# Nanobody substitutions against a cyanobacterial helix-turn-helix protein

The target was a helix-turn-helix domain protein from Cyanobacteriota.

Target sequence: MLIYEAFHNTLKRYDISGKALARVAGVSESLVSQFRHGKKGVTDEMLDNLLQAMQKIAPGARKHFCSLVAGELVEGAGVENAIKEISAEDIPELLMAIARCCKSGESQVLQV

Starting nanobody, numbered sequentially along the chain: QVQLQESGGGLVQPGGSLRLSCAASGSTIINYVLGWYRQDPGKGRELVALIDPDGDADYAGSVKGRFTISRDNAKNTVYLEMSSLKPEDTAVYYCNAILPQSGGTPLSFWGQGTQVTVSS

Backbone model:
């Protein structure tokens, strides 16, 4: 699933309202609504801020978001197909990039 | 730095009611997002209810219609009114205060917890 879909589904899974998330993250409700519904993107830094707020409201929420994103990569290609599309040499770099996306939100990985 | 102390826990029969209180000290709660969480042994803390500085509340689906969170900024206190209690509501309940941060990691402070036991 897309990044904004994983974000939306995580908020629903943990019963986090867009208003509550916006308040804790110090952003507008409009920013949260537009992002979670795919109307407008956010920077890597803003995504990290939103995920930090989400984790403070619901422990485990950031891990759930990251599992949806990582599950999309594995399920979409399957384990065998993912290995075929990525050289063994690049697997550690890909894992580090996913971890940074989940922690700090690096755009270079998300633009793939 | 805010310090939180819960009270009001205890033993109650199924269908009963209980009111939890969380007294804050060291700072006013007026700008904090306040919450109640609960924890079963061996599990993580689960969100029960949140209330923001404007008084807007959110609830976990499992407690909607049965629990009410409220805040009294003048008394520096947050409450959880629980009704229609069920055995599955048995847990340690924790008060939490989150100070929002723009562009940074929000600060989070926890109370010590109070036991709620729902049993016949």
């Amino acid at each position: 699933m897309l990044i904004y879909e994983a974000f939306h589904n995580t908020l629903k899974r943990y019963d986090i309202s867009g208003k509550a998330l916006a308040r804790v993250a110090g952003v507008s409700e409009s920013l949260v609504s537009q992002f979670r519904h795919g109307k407008k993107g956010v920077t890597d830094e803003m995504l990290d801020n939103l995920l930090q707020a989400m984790q403070k409201i619901a422990p485990g929420a950031r891990k759930h978001f990251c599992s949806l994103v990582a599950g999309e990569l594995v399920e979409g290609a399957g384990v065998e197909n993912a290995i075929k599309e990525i050289s063994a040499e690049d697997i550690p770099e890909l894992l580090m990039a996913i971890a940074r996306c989940c922690k700090s939100g690096e755009s270079q990985v998300l633009q793939v | 730095q805010v310090q939180l102390q819960e009270s009001g826990g205890g033993l109650v029969q199924p269908g009963g009611s209980l009111r939890l209180s969380c007294a804050a000290s060291g700072s006013t709660i007026i700008n904090y997002v306040l919450g109640w969480y609960r924890q079963d042994p061996g599990k993580g803390r689960e969100l029960v209810a949140l209330i923001d500085p404007d008084g807007d509340a959110d609830y976990a689906g499992s407690v909607k219609g049965r629990f009410t969170i409220s805040r009294d900024n003048a008394k520096n206190t947050v409450y959880l009114e629980m009704s229609s209690l069920k055995p599955e509501d048995t847990a340690v309940y924790y008060c939490n205060a989150i100070l929002p941060q723009s562009g940074g990691t929000p600060l989070s402070f926890w109370g010590q917890g109070t036991q709620v036991t729902v049993s016949s």

However plausible they look, all structures and binding effects here were computed rather than measured.

## The binder loops around target Val24 and Lys56

The first trial was S102N, at a CDR3 serine that grazed target Ala25 and Gly26. As a result of the substitution, predicted affinity held, and the starting design remained the parent sequence. Asn102 only brushed target Gly26, so one small polar residue probably served as well as another.

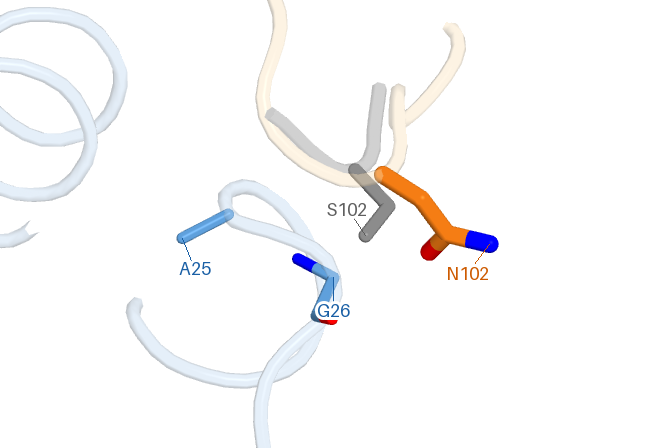
S102N near target Ala25 and Gly26, with the old side chain gray, the new one orange and target residues blue. These views use one predicted model apiece and draw its polar contacts as dashes; only those that persist from model to model count as bonds in the text.

Next came D52Y with I98W. Binder Asp52 had formed a salt bridge with target Lys19 and packed against Arg23, while binder Ile98 lay against target Val24, Lys56 and Ile57. Predicted affinity following these substitutions, with the parent sequence as reference, decreased sharply. Tyr52 kept the packing but lost the salt bridge. Trp98 hydrogen-bonded to the target's Val24 backbone, but the pose shifted and binder Val33 and Tyr37 lost their original contacts. The added bulk may have displaced the binder, though neither substitution was tested alone.

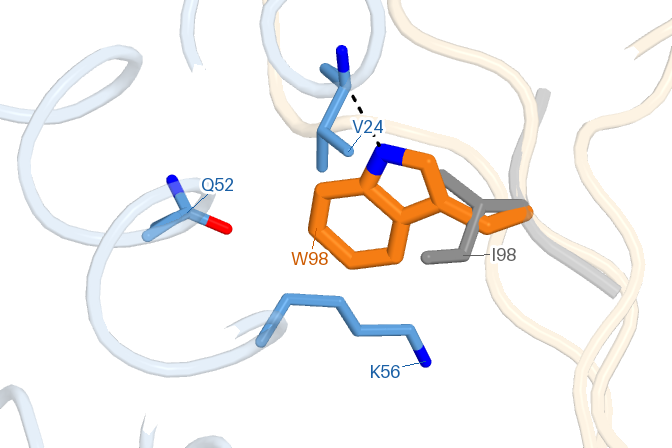
I98W with target Val24, Gln52 and Lys56, the old binder overlaid on the new pose.

V33D replaced a CDR1 valine that rested on target Val24. Basically, it pushed predicted binding far downward. No reliable pose emerged, plausibly because a carboxylate is costly to bury against a hydrophobic side chain.

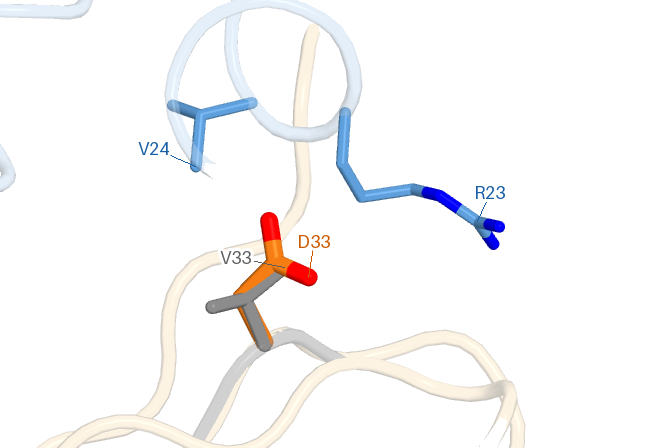
V33D near target Arg23 and Val24, overlaid on the parent pose.

S102Q and S108Q changed two binder serines with marginal contacts, the first to target Ala25 and Gly26, the second to Lys56. In this variant, the modelled association was about as strong as in the parent sequence, which was kept. Gln102 remained peripheral, while Gln108 packed against target Lys56 and hydrogen-bonded to its backbone. Those new contacts brought no evident benefit.

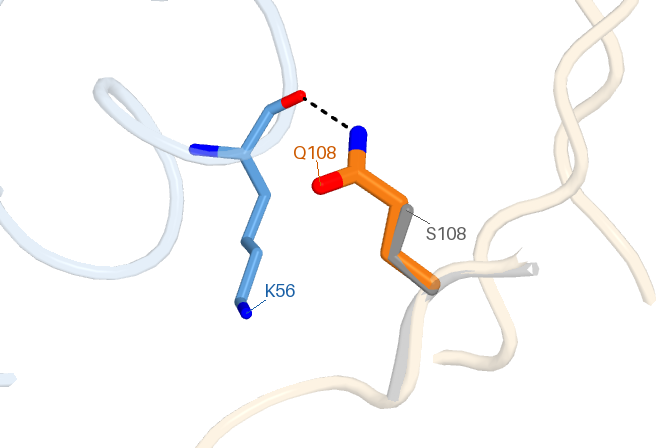
S108Q beside target Lys56.

## CDR2 and the neighboring CDR3 contacts

Y59E was paired with G104A. Binder Tyr59 had skimmed target Asp15, and binder Gly104 had skimmed target Asn49 and Gln52. With both applied, predicted binding was reduced. Neither new residue held a steady contact, although binder Ala60 and Thr105 gained packing on target Asp15 and Gln52, respectively. Charge repulsion from Asp15 or lost glycine flexibility could have been responsible.

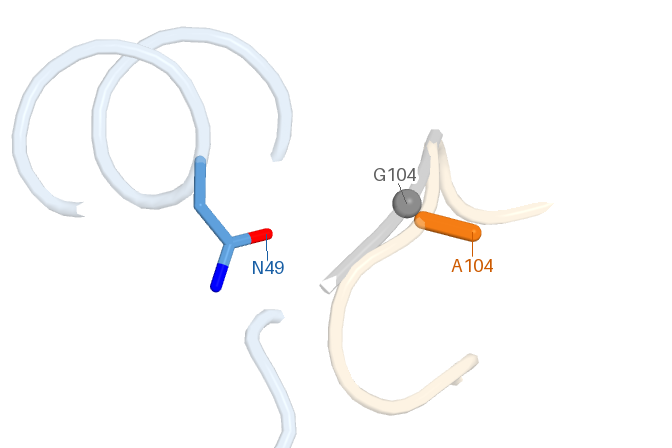
G104A near target Asn49.

L50V and P100I altered two packing residues: binder Leu50 sat against target Ile57, and binder Pro100 against target Arg23 and Val24. As a result, predicted affinity decreased steeply. The complex could not be modelled with confidence. Valine has less reach than leucine, and isoleucine lacks proline's backbone constraint, so either might have spoiled the fit.

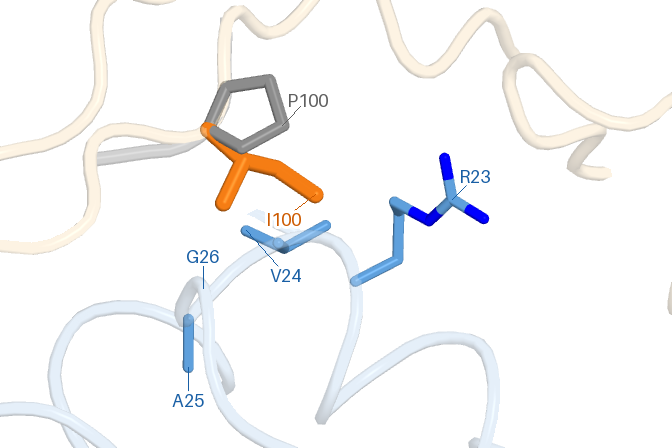
P100I with target Arg23 through Gly26, overlaid on the parent pose.

Y59D with G104A revisited the binder's light contacts with target Asp15, Asn49 and Gln52. Relative to the parent sequence, computed affinity decreased. Again, neither new residue engaged the target steadily. Both trials combined an acid at position 59 with Ala104, so the two explanations remained entangled.

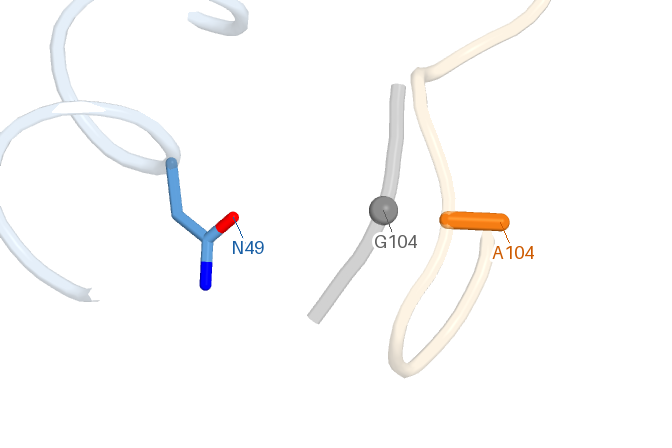
G104A, from the Y59D variant, near target Asn49.

D54A and D56N removed two CDR2 charges. Binder Asp54 had formed a salt bridge with target Arg23, and binder Asp56 with target Lys19. The pair pushed predicted binding strongly downward. Ala54 hardly reached the arginine, and Asn56 packed on the lysine without an ionic partnership. This basic patch appeared to need some opposing charge, although the individual contributions were unresolved.

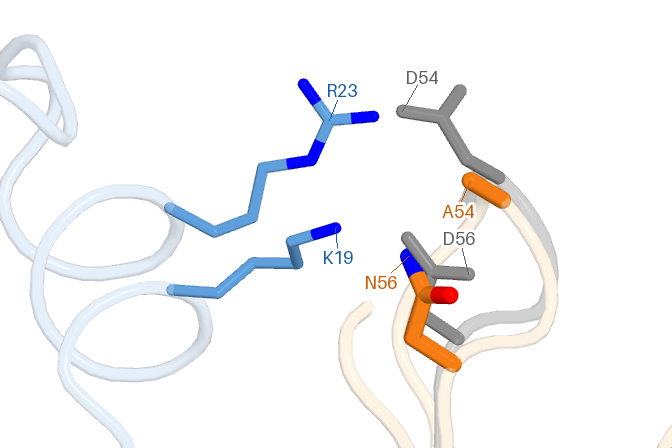
D54A and D56N with target Lys19 and Arg23.

Y59L on its own replaced the binder tyrosine at the edge of target Asp15. The variant was predicted to bind about as strongly as the parent sequence and was not carried forward. Leu59 made no lasting contact, suggesting that the aromatic ring was dispensable. The earlier losses therefore more likely came from the added acid or Ala104.

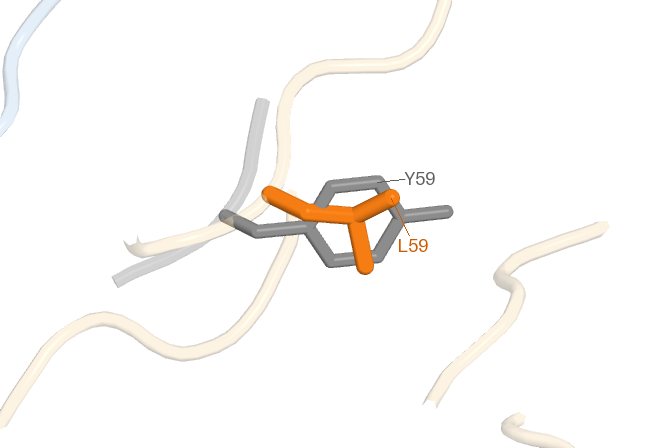
Y59L, with no target residue close enough to be drawn.

## CDR3 along target Arg23 to Gly26

Q101N shortened a binder glutamine that only lightly touched target Val24 and Ala25. With it applied, predicted binding was enhanced, and this variant became the parent sequence. Asn101 made a backbone-to-backbone hydrogen bond with target Val24, packed on Ala25, and hydrogen-bonded to the Ala25 backbone and to Asn49. Binder Tyr37 and Trp110 also gained packing on target Pro59. The shorter amide probably let the loop settle closer while still satisfying its polar groups.

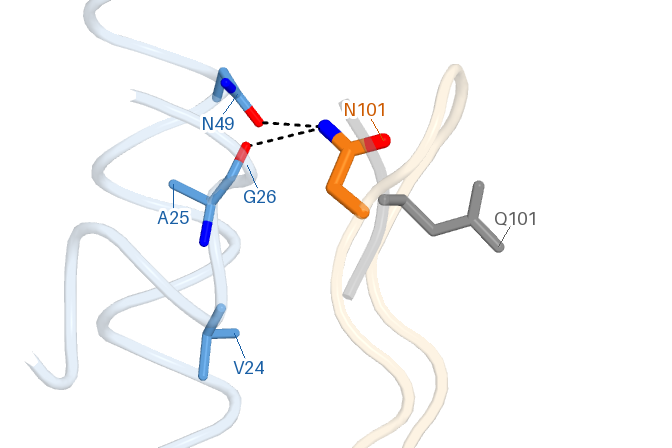
Q101N with target Val24, Ala25, Gly26 and Asn49.

The next trial combined N96Y and N101Y. Binder Asn96 had grazed target Lys56, while Asn101 made the hydrogen bonds just described. As a result of the two tyrosines, predicted affinity fell greatly. There was no dependable pose. A large ring would presumably fit poorly where a compact amide had nestled, but Tyr96 may also have contributed.

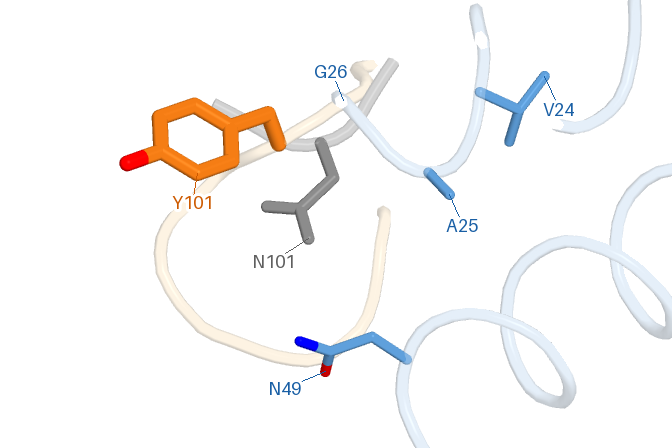
N101Y with target Val24, Ala25, Gly26 and Asn49.

P100S and S108D replaced the binder proline on target Arg23 and Val24 and the serine near target Lys56. Predicted affinity, compared with the parent sequence, decreased severely. No convincing pose was found, so any attraction between Asp108 and the lysine could not be assessed. Losing proline's rigidity and nonpolar surface was a plausible cause.

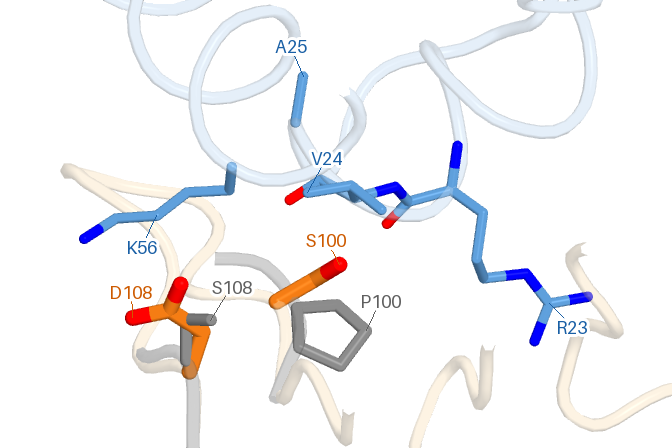
P100S and S108D with target Arg23, Val24, Ala25 and Lys56, overlaid on the parent pose.

P100D changed only that proline, again at target Arg23 and Val24. It drove predicted binding far downward. The pose became uncertain despite the arginine available as a charge partner. This isolated position 100 as sensitive, probably because the ring both shaped CDR3 and covered target Val24.

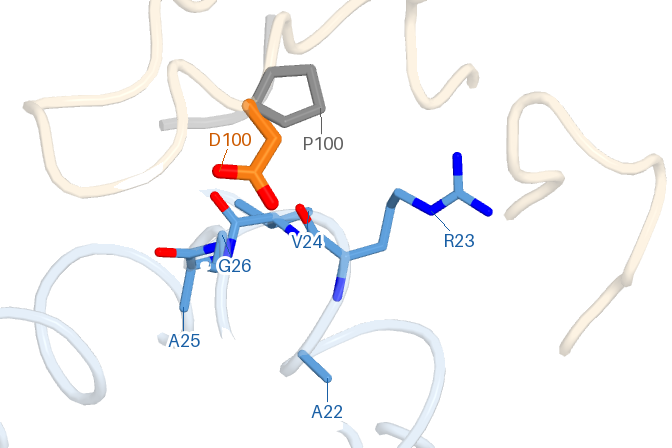
P100D with target Ala22 through Gly26, overlaid on the parent pose.

## CDR1 and CDR2 facing target Asp15 to Val24

D56E lengthened the binder aspartate paired with target Lys19, while Y59P replaced the tyrosine near target Asp15. In this variant, modelled binding was weaker than in the parent sequence. Glu56 kept both the salt bridge and the packing, binder Pro59 had no stable contact, and binder Tyr37 lost its packing on the target's Pro59. Since leucine had been tolerated at binder position 59, proline may have strained the backbone, though a cost from Glu56 could not be excluded.

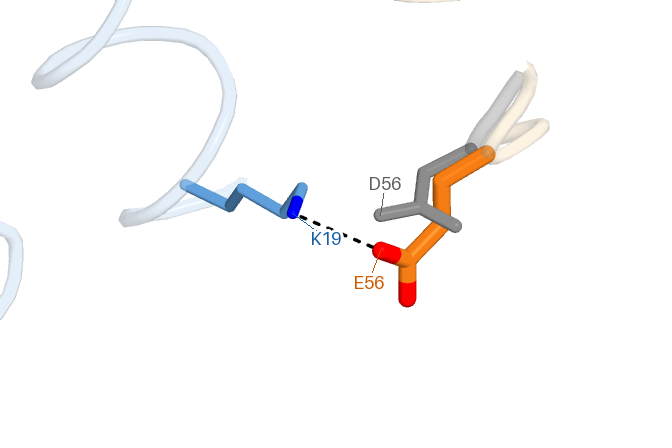
D56E beside target Lys19.

V33T and D58E changed the binder valine on target Val24 and the aspartate hydrogen-bonded to target Ser17. With these applied, expected binding was greatly reduced. No trustworthy pose remained. Both substitutions were modest, but threonine brought a hydroxyl to a nonpolar contact, and glutamate may have been too long for the hydrogen bond.

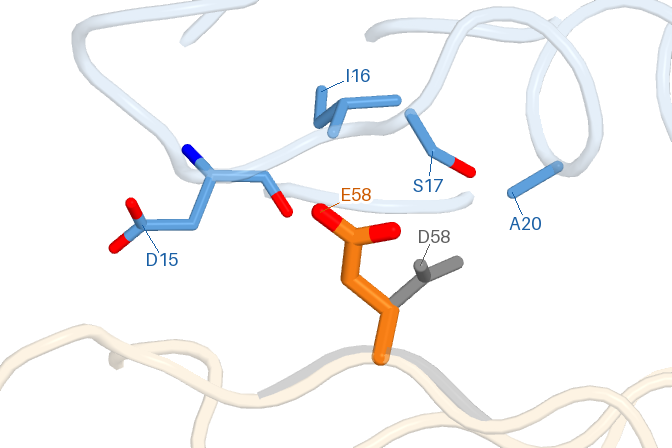
D58E with target Asp15, Ile16, Ser17 and Ala20, overlaid on the parent pose.

V33W put a large aromatic residue at the same contact with target Val24. As a result, predicted affinity dropped steeply. Here too, the binder could not be placed reliably. Together with the aspartate and threonine variants, this suggested a site needing both small size and nonpolar character.

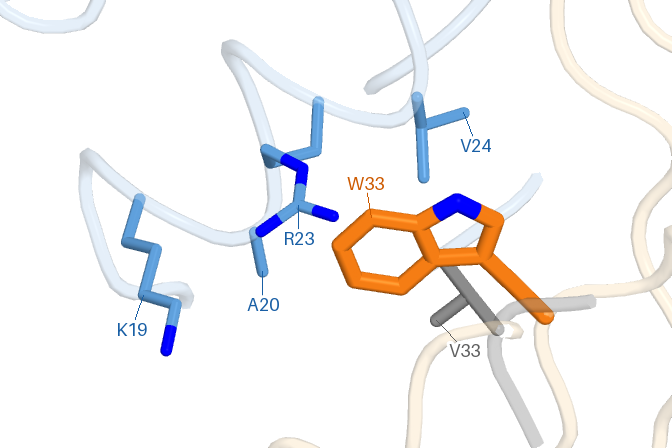
V33W with target Lys19, Ala20, Arg23 and Val24.

## CDR3 around target Gln52 and Lys56

P100M and S108P replaced the binder proline against target Arg23 and Val24 and the serine skimming target Lys56. Predicted affinity, with the parent sequence as reference, decreased greatly. The model gave no credible pose. Every replacement of Pro100, polar or hydrophobic, had come with this result, pointing to the ring's geometry, although Pro108 was not separately tested.

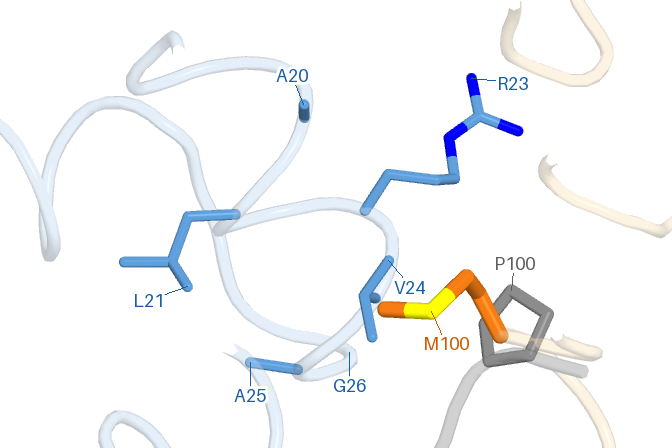
P100M with target Ala20, Leu21 and Arg23 through Gly26, overlaid on the parent pose.

T105D was then combined with S108P. Binder Thr105 had hydrogen-bonded to target Gln52, and Ser108 lay at the fringe of target Lys56. Together they pushed predicted binding upward, and both entered the parent sequence. Pro108 packed against target Lys56, which Asp105 only brushed. Binder Ser102 gained a hydrogen bond to that lysine, while binder Asn101 and Ala60 gained packing on target Gly26 and Asp15, respectively.

There were losses too: binder Asp52's salt bridge to target Lys19, binder Gly61's hydrogen bond to target Asp15, and binder Tyr37's packing on target Pro59. Proline stiffening and a nearby negative charge may have organized CDR3 around the lysine, but neither substitution could be credited alone. Pro108 was evidently tolerated here, making Met100 the likelier problem in the previous trial.

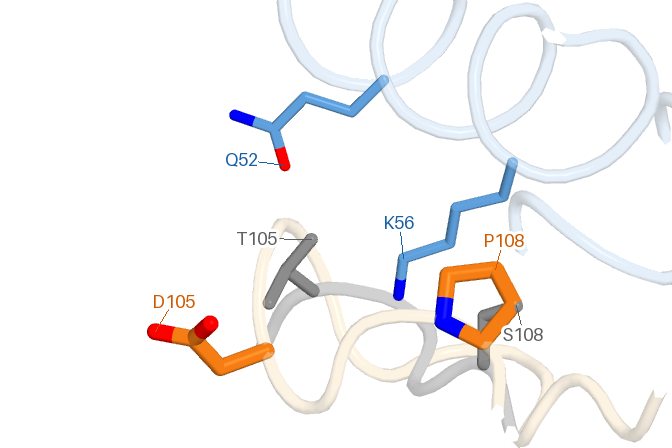
T105D and S108P with target Gln52 and Lys56.

G103E replaced a binder glycine whose backbone now hydrogen-bonded to target Lys56. In this variant, predicted binding was far weaker than in the parent sequence. Glu103 made no persistent contact, and binder Ser102 and Gly104 lost their hydrogen bonds to target Lys56 and Gln52, respectively. New contacts from binder Leu99 and Asn101 apparently did not compensate. The loop probably needed a backbone conformation that glycine adopts more easily.

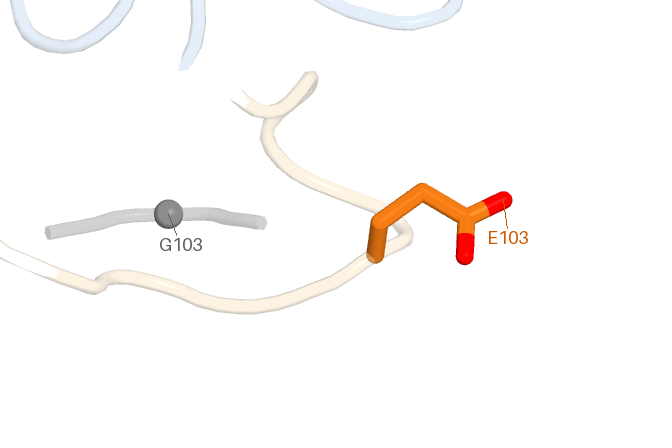
G103E, with the old binder overlaid on the new pose and no target residue close enough to be drawn.

## What this target wants from a binder

The best design carried Q101N, T105D and S108P. It had a confidently modelled interface and was predicted to bind far better than the starting nanobody.

Final sequence: QVQLQESGGGLVQPGGSLRLSCAASGSTIINYVLGWYRQDPGKGRELVALIDPDGDADYAGSVKGRFTISRDNAKNTVYLEMSSLKPEDTAVYYCNAILPNSGGDPLPFWGQGTQVTVSS

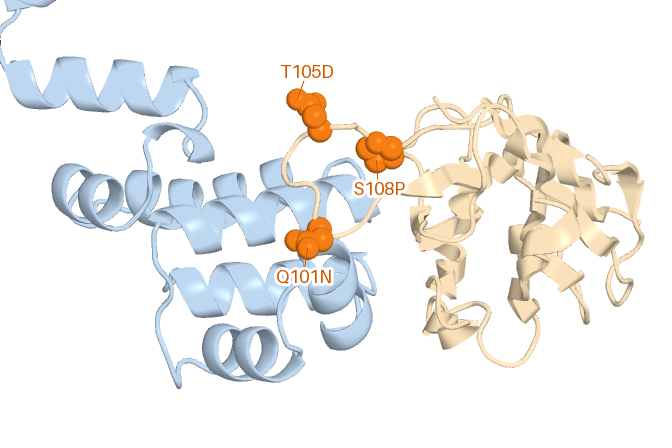
The final complex, with the target pale blue, the binder pale orange and side chains differing from the start as orange spheres.

The predictions favored close nonpolar packing around target Val24, supplied by binder Val33, Ile98 and Pro100, with the compact amide of Asn101 alongside. Binder Tyr37 and Ile98 covered target Ile57, and binder Trp110 rested on target Pro59.

They also favored an acidic CDR2. Binder Asp54 kept its salt bridge to target Arg23, and binder Asp58 its hydrogen bond to target Ser17. Salt bridges to target Lys19 looked less essential, since the final design retained only packing there, from binder Asp56.

Around target Lys56 and Gln52, the preferred CDR3 paired Asp105 with Pro108 and made hydrogen bonds through Ser102 and the backbones of Gly103, Gly104 and Pro106. Glycine was the safer choice at binder positions 103 and 104, with firmer evidence for 103.

The predictions argued against charge or bulk at binder position 33, replacing Pro100 and neutralizing Asp54 and Asp56 together. Large aromatics at binder positions 52, 96, 98 and 101 were also disfavored, though only tested in pairs.